# An antibody Fv against a HicB-like antitoxin

The target is a HicB-like antitoxin domain-containing protein from the Patescibacteria group.

Target sequence (residues unprefixed): MSKNVEYRIEYEIDKETAQVTATVPELNHVSSFGDSFAEAESNVKEAALGYLEMLAKTQHEVPKPAFQTEGTYLKLFIPKIA

Starting Fv (heavy chain H:, light chain L:, each numbered sequentially): VH: QVQLQESGPGLVKPSETLSLTCTVSGGSIFRSLVEWGWIRQPPGKGLEWIGSINPTGITSYNPSLKSRVTISVDTSKNQFSLKMNSMTAADTAVYYCARMSLSLEYGEIYRVFFVFDYWGQGTLVTVSS VL: QSALTQPPSVSGAPGQRVAISCTGSSANSGDGLLVHWYQQLPRTAPKLLIYGSSNRASGVPDRFSGSQSGTSASLVITGLQPEDEADYFCQSFDPDQNAQVFGTGTKVTVL

Structure prediction before any mutation:
């Protein structure tokens, strides 16, 4: 059964360069950046998936999302097992 | 649907090198959240993991075999391969290729792991003079 | 490291319950042993049966269930049927060896 897992994402914009930094605090603060929100989101998604792959080869335990009513969330799609 | 098929010689002479290829169809070998593995089973015996490779070429090997095993990936052919040097009669087995897929499970604790979810049919390799 | 230990064989009559243990020497991440189970019918490739200790793979009947506690895991077959006669293997990742490890295997015989 395919699963989506969501983690809160935080953005920071450099006022001088307009570069966007995206961070996922709950996944050990994995971060990336881009020239737009969309690029930064795409890049941090790849970093987040890489972090999950690393956990699958070490401790297996993944942080539970700290769900809140407000904020922006990154959705990670995990394909169905055969 | 992803399918895996082993190919290579069924007979290898002692001291020679086994070379097997696994062809992946129904999906790309180059994708996130998967790895590609080799497992063997001597006739009438259990399963032994040989090693695995991720799509970028990073390998992991069974410590008992690593000195004579090489696994490689060729994304342009959608294939990955096994070479095992210095074959002996003890290496006679059915050799399987398989996909390892990442899964996330919810519960009181969230867990993530790789699991072998697609297997090839296997190919018998006999080591004999 | 090492081997995940299973009984060499178990047997039962049709309709009965059989249980297969899988015992390791250490627990993953302190959550207990995390195992997957494979069924291997005669002269066929292994097939994923149970993953994440308790989740059934697609198409696997409800009579198969898995559980784990501490360094041990269990596969239970209820309502045993003739087609369940097969070899069953548990499998886990050993982080100390950086290796995938299969259990010793259990032959289920239907009487």
């Amino acid at each position: 059964m395919s699963k989506n897992v969501e983690y809160r994402i935080e953005y920071e914009i450099d006022k001088e360069t307009a570069q966007v930094t995206a961070t996922v605090p709950e996944l050990n603060h994995v971060s990336s950046f881009g020239d737009s929100f969309a690029e930064a989101e795409s890049n941090v998604k790849e970093a987040a998936l890489g972090y999950l792959e690393m956990l699958a080869k070490t401790q297996h335990e993944v942080p539970k999302p700290a769900f809140q009513t407000e904020g922006t969330y990154l959705k990670l799609f995990i394909p169905k097992i055969a | 649907q992803v399918q895996l098929q082993e190919s290579g010689p069924g007979l290898v002479k002692p001291s020679e090198t086994l070379s097997l290829t696994c062809t992946v169809s129904g999906g790309s070998i180059f994708r996130s959240l998967v790895e590609w593995g080799w497992i063997r089973q001597p006739p009438g015996k259990g399963l032994e993991w040989i090693g695995s490779i991720n799509p970028t070429g990073i390998t992991s090997y069974n410590p008992s075999l690593k000195s004579r095993v090489t696994i490689s990936v060729d994304t342009s052919k959608n294939q990955f391969s096994l070479k095992m040097n210095s074959m002996t009669a003890a290496d006679t087995a059915v050799y399987y290729c398989a996909r390892m897929s990442l899964s996330l499970e919810y519960g009181e604790i969230y867990r993530v792991f790789f699991v072998f979810d697609y297997w090839g049919q296997g190919t018998l390799v006999t080591v004999s003079s | 490291q090492s081997a995940l230990t299973q009984p060499p064989s178990v047997s039962g009559a049709p309709g009965q319950r059989v249980a297969i243990s899988c015992t390791g020497s250490s627990a993953n991440s302190g959550d207990g042993l995390l195992v997957h189970w494979y069924q291997q019918l005669p002269r066929t490739a292994p097939k994923l049966l149970i993953y994440g200790s308790s989740n059934r793979a697609s198409g696997v009947p409800d009579r198969f269930s898995g559980s784990q506690s501490g360094t041990s895991a269990s596969l239970v077959i209820t309502g045993l049927q003739p087609e369940d006669e097969a070899d069953y293997f548990c499998q886990s990742f050993d982080p100390d060896q950086n290796a995938q490890v299969f259990g010793t295997g259990t032959k289920v015989t239907v009487l």

All structures and binding outcomes here are computed predictions, untested by experiment.

## The target's helix and strands

With tryptophan in place of H:Leu102 and tyrosine in place of H:Leu104, the first mutant was predicted to rank far below the baseline, the best design so far. In CDR-H3, H:Leu102 had rested against Leu52, Glu53 and Ile78, and H:Leu104 against Val5, Val62 and Ile78. The mutant could not be placed reliably. The rings may have crowded this largely hydrophobic surface, but neither can be blamed alone.

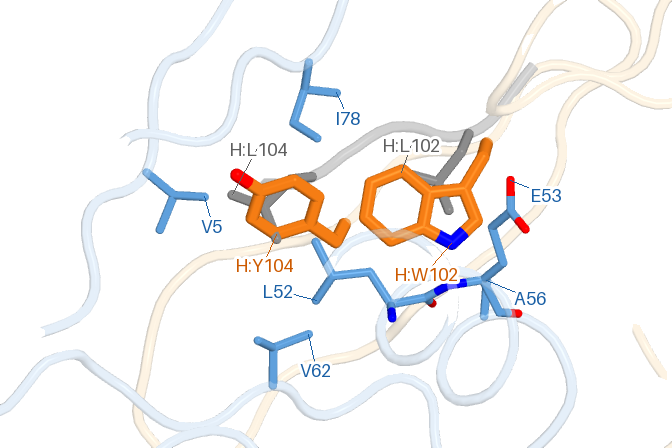
Tryptophan in place of H:Leu102 and tyrosine in place of H:Leu104, overlaid on the earlier pose near Val5, Leu52 and Ile78, with old side chains gray, new ones orange and target residues blue. Here and below, any dashes link polar atoms that lie close in one sampled model; some don't hold up in repeat predictions, and the text doesn't count them.

Versus the baseline, the mutant with asparagine in place of H:Leu33 was predicted to be the weaker binder. This CDR-H1 leucine had touched Leu49, Glu53, Ile78 and Pro79. Asparagine kept Leu49, Pro79 and a backbone hydrogen bond to Glu53, but lost the other packing, and H:Leu102 also left Ile78. A polar amide probably covered this patch less well.

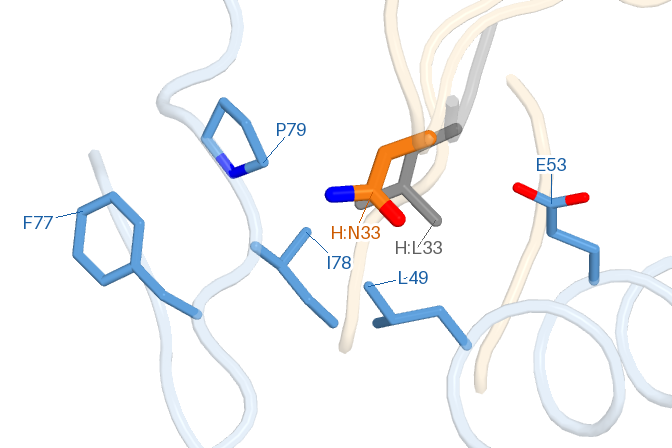
Asparagine in place of H:Leu33, near Leu49, Glu53, Ile78 and Pro79.

With leucine in place of H:Val112, computed affinity declined steeply. The CDR-H3 valine had nestled among Leu55, Ala56, His60 and Val62, its backbone hydrogen-bonded to His60. No dependable pose emerged for leucine, whose extra carbon may have pushed those backbones apart.

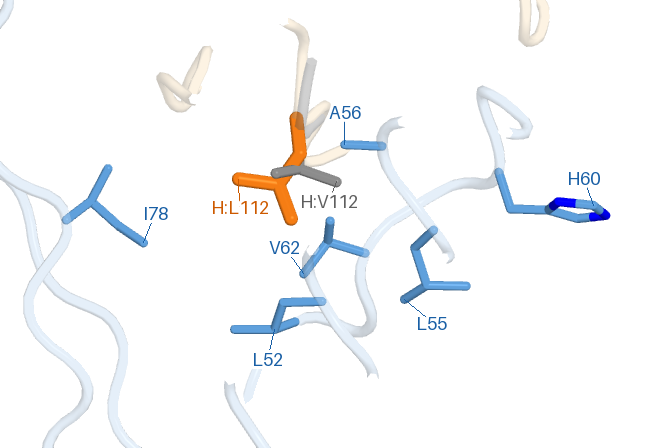
Leucine in place of H:Val112, among Leu55, Ala56, His60 and Val62.

## The target's His60 loop and the CDR-H1 contact

Arginine in place of H:Tyr110 left the binder holding the target far less tightly in the prediction. The CDR-H3 tyrosine had lain along Val62, Lys64 and Pro65, with a main-chain hydrogen bond to Val62. The mutant's position was uncertain. Arginine probably suffered from lacking a ring and bringing positive charge near Lys64.

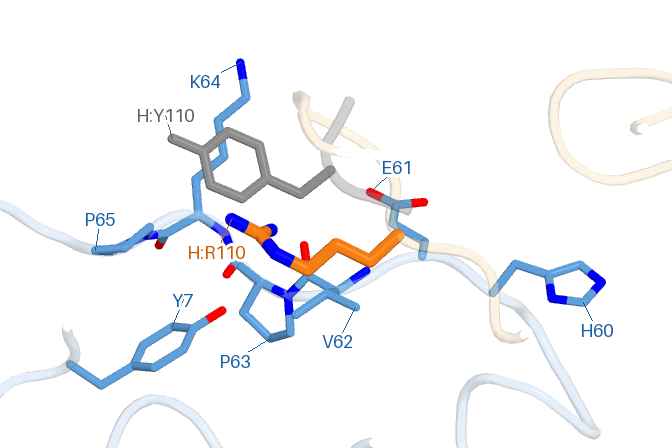
Arginine in place of H:Tyr110, overlaid on the earlier pose near Val62, Lys64 and Pro65.

The mutant with tyrosine in place of L:Asn28 was modelled to bind about as tightly as the baseline, which was kept. The CDR-L1 asparagine had touched His60, whereas tyrosine made no lasting contact. Meanwhile H:Arg111 reached His60 and the H:Gly107 backbone bonded to Lys64, perhaps offsetting a minor loss.

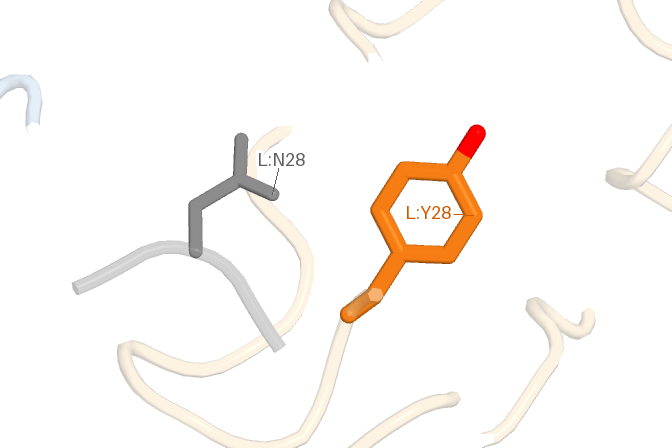
Tyrosine in place of L:Asn28, with the old binder overlaid on the new pose and no target residue near enough to draw.

The mutant with phenylalanine in place of H:Leu33 was predicted to bind far worse. Leucine had fitted between Leu49 on the helix and Ile78 on a strand, but the ring gave no trustworthy pose. Together with asparagine, this suggested that both size and hydrophobicity mattered here.

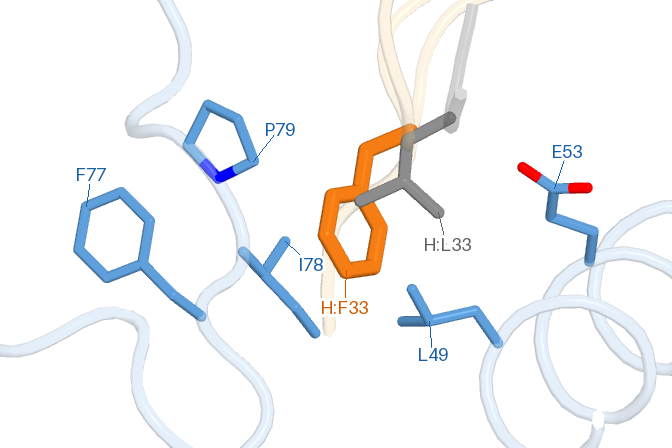
Phenylalanine in place of H:Leu33, near Leu49, Glu53 and Ile78.

With phenylalanine in place of H:Tyr110, the binder was predicted to rank alongside the baseline, which stayed unchanged. Phenylalanine preserved the contacts with Val62, Lys64 and Pro65, including the main-chain bond. The ring therefore seemed important and the hydroxyl dispensable.

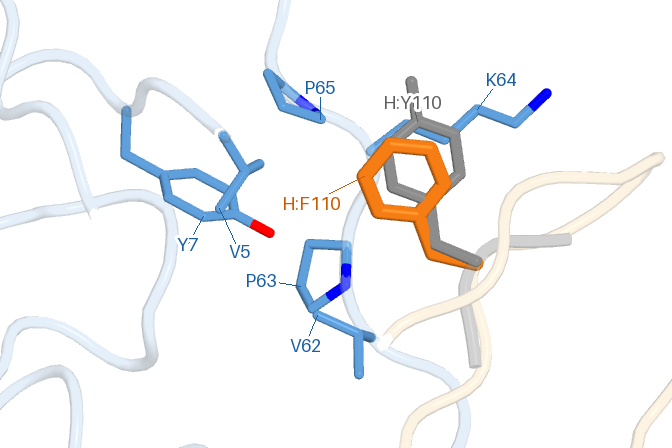
Phenylalanine in place of H:Tyr110, beside Val62, Lys64 and Pro65.

## CDR-H3 beside the target's strands

Versus the baseline, the mutant with isoleucine in place of H:Leu104 and phenylalanine in place of H:Asp117 was the weaker predicted binder. The leucine had met Val5, Val62 and Ile78, and the aspartate had touched the terminal Ala82. No reliable arrangement was found. Altered branching, added bulk or both could have been responsible.

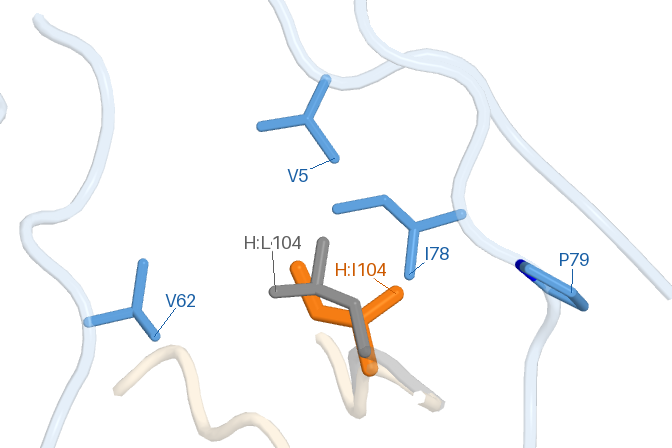
Isoleucine in place of H:Leu104, near Val5, Val62 and Ile78.

With asparagine in place of H:Leu104, computed affinity fell sharply, and the complex could not be modelled with confidence. Leucine's partners, Val5, Val62 and Ile78, have nonpolar side chains. An amide buried among them would probably give up water without finding new hydrogen bonds.

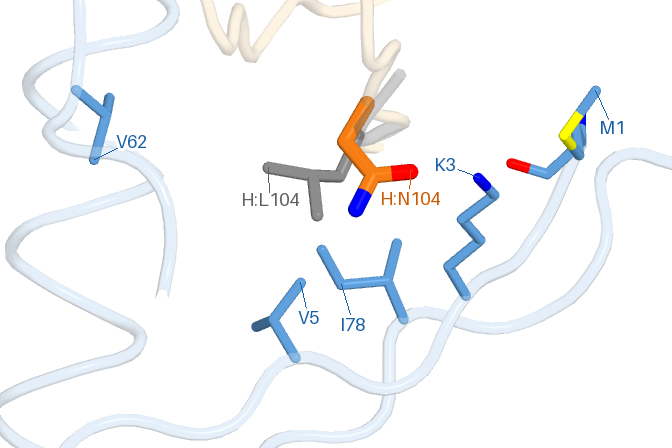
Asparagine in place of H:Leu104, near Val5, Val62 and Ile78.

Isoleucine in place of H:Leu102 left the binder gripping less tightly in the model, with no settled pose. The two residues are isomers, but isoleucine branches nearer the backbone. The fit against Leu52, Glu53 and Ile78 thus appeared to depend on shape as well as hydrophobicity.

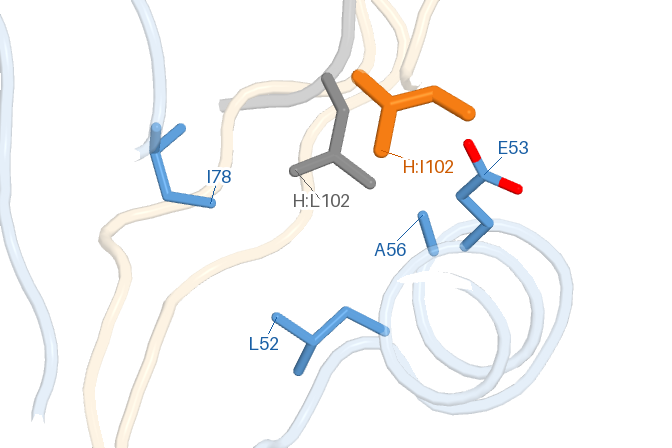
Isoleucine in place of H:Leu102, overlaid on the earlier pose near Leu52, Glu53 and Ile78.

## CDR-L1 and the heavy-chain contacts around Glu53

The mutant with aspartate in place of L:Ser29 was expected to bind about as tightly as the baseline, and was not carried forward. Serine had only grazed Gln59 and His60, and aspartate made no persistent contact. The new charge probably sat too far out to matter.

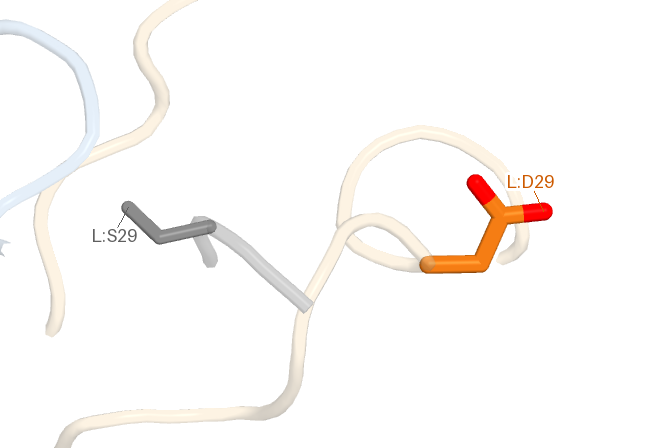
Aspartate in place of L:Ser29, with the old binder overlaid on the new pose and no target residue within drawing range.

The mutant with tyrosine in place of H:Phe114 was predicted to bind better, and became the baseline. The CDR-H3 ring still lay against Glu53, Ala56 and Lys57, and now also hydrogen-bonded to Glu53. The hydroxyl plausibly added a polar link without sacrificing packing. Elsewhere, H:Arg111 met His60, L:Pro95 met Thr58, and H:Asp117 bonded to the Ala82 backbone.

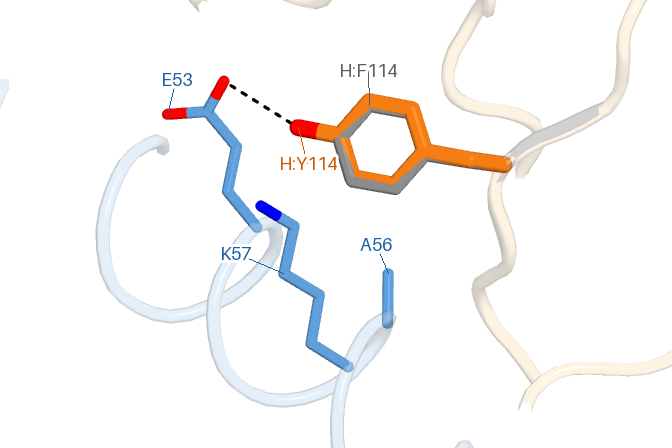
Tyrosine in place of H:Phe114, against Glu53, Ala56 and Lys57.

With tyrosine in place of H:Leu33, the binder was predicted to rank far below this baseline. Leucine had contacted Leu49, Glu53 and Ile78, while tyrosine yielded no credible pose. As with phenylalanine, the ring was probably too large.

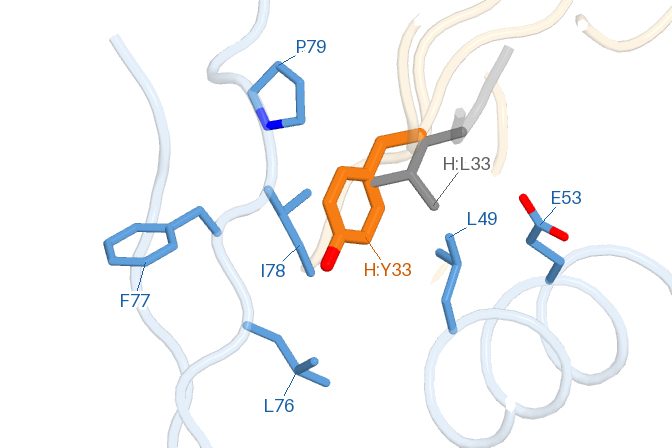
Tyrosine in place of H:Leu33, near Leu49, Glu53 and Ile78.

Versus the baseline, the mutant with arginine in place of H:Glu105 was predicted to be much the weaker binder. This CDR-H3 glutamate had no regular partner on the target, and the mutant could not be positioned reliably, so contacts do not explain the result. Repulsion from nearby Lys3 is one possibility.

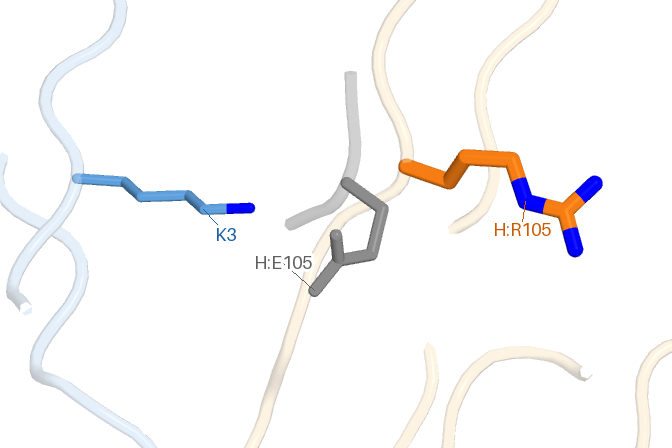
Arginine in place of H:Glu105, overlaid on the earlier pose near Lys3.

With phenylalanine in place of L:Leu34, computed affinity improved, and this mutant became the baseline. Both CDR-L1 side chains touched His60, but a flat ring may suit its imidazole better. H:Phe113 also reached His60, and H:Arg31 and H:Leu33 reached Pro79, while H:Asp117 left Ala82 and L:Pro95 left Thr58. The gain may therefore have been partly indirect.

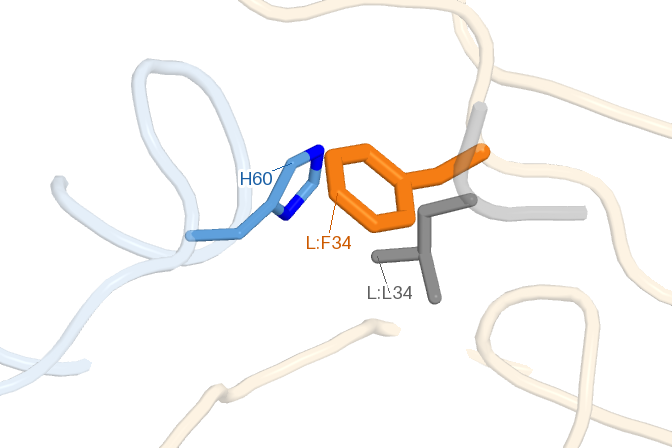
Phenylalanine in place of L:Leu34, beside His60.

Phenylalanine in place of H:Leu33, tried on this baseline, left predicted binding far weaker. Leucine's contacts with Leu49, Glu53, Ile78 and Pro79 again gave way to an uncertain pose. The replacements elsewhere had apparently made no room for a ring.

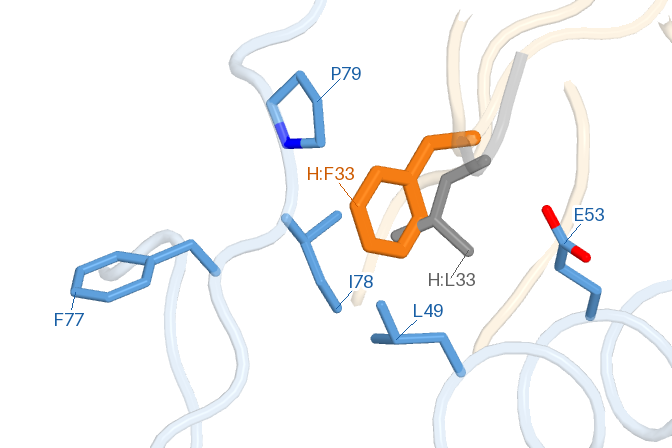
Phenylalanine in place of H:Leu33, near Leu49, Ile78 and Pro79.

## The heavy-chain rim

The mutant with isoleucine in place of H:Arg99 was modelled to bind far less tightly than the baseline, without a dependable pose. The arginine had merely brushed Lys80, too little to explain this. At the base of CDR-H3, it may have supported the loop's shape.

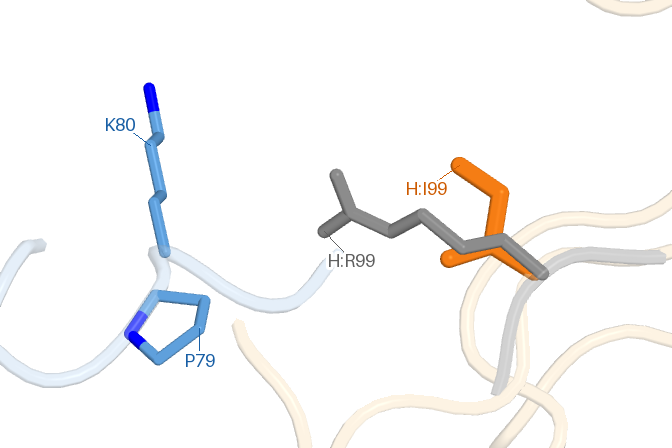
Isoleucine in place of H:Arg99, overlaid on the earlier pose near Pro79 and Lys80.

The mutant with arginine in place of H:Pro55 and glutamate in place of H:Tyr106 was predicted to bind better, and became the baseline. In CDR-H2, where proline had made no lasting contact, arginine formed a salt bridge with Glu46. In CDR-H3, glutamate kept tyrosine's contact with Lys3 but lost its hydrogen bond to the Asn4 backbone. H:Asp117 regained Ala82, and H:Leu33 left Pro79. Both new charges complemented their neighbours, though neither replacement can be credited alone.

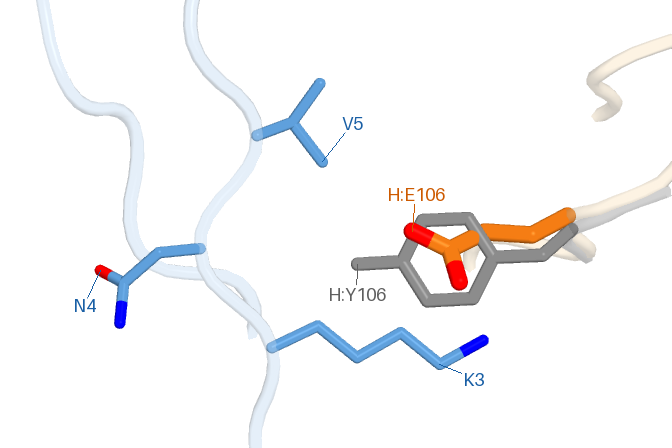
Glutamate in place of H:Tyr106, near Lys3, Asn4 and Val5.

## What the target wants from a binder

That mutant was the best overall, carrying H:Arg55, H:Glu106, H:Tyr114 and L:Phe34. It was predicted to bind far better than the starting Fv, with moderate confidence in the modelled interface.

Final sequence: VH: QVQLQESGPGLVKPSETLSLTCTVSGGSIFRSLVEWGWIRQPPGKGLEWIGSINRTGITSYNPSLKSRVTISVDTSKNQFSLKMNSMTAADTAVYYCARMSLSLEEGEIYRVFYVFDYWGQGTLVTVSS VL: QSALTQPPSVSGAPGQRVAISCTGSSANSGDGLFVHWYQQLPRTAPKLLIYGSSNRASGVPDRFSGSQSGTSASLVITGLQPEDEADYFCQSFDPDQNAQVFGTGTKVTVL

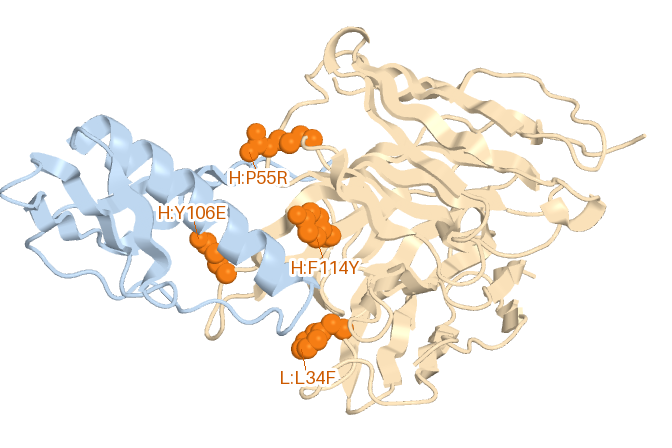
The final complex, with the target pale blue, the binder pale orange and side chains that differ from the start as orange spheres.

The predictions favored closely fitted aliphatic side chains in the core: leucine at H:33, H:102 and H:104, around Val5, Leu49, Leu52 and Ile78, and valine at H:112, beside the backbone bonds to His60. They favored rings on the flanking surfaces: tyrosine or phenylalanine at H:110 along Val62 and Pro65, tyrosine at H:114 to bond with Glu53, and phenylalanine at L:34 against His60. At the rim, they favored arginine at H:55 facing Glu46 and glutamate at H:106 near Lys3, tested only as a pair.

They disfavored enlarging, rebranching or adding polarity to the core side chains, and placing arginine at H:105 or H:110, near the target's lysines. L:28 and L:29 tolerated the replacements tried, but H:Glu105 and H:Arg99 appeared worth keeping despite having little direct contact with the target.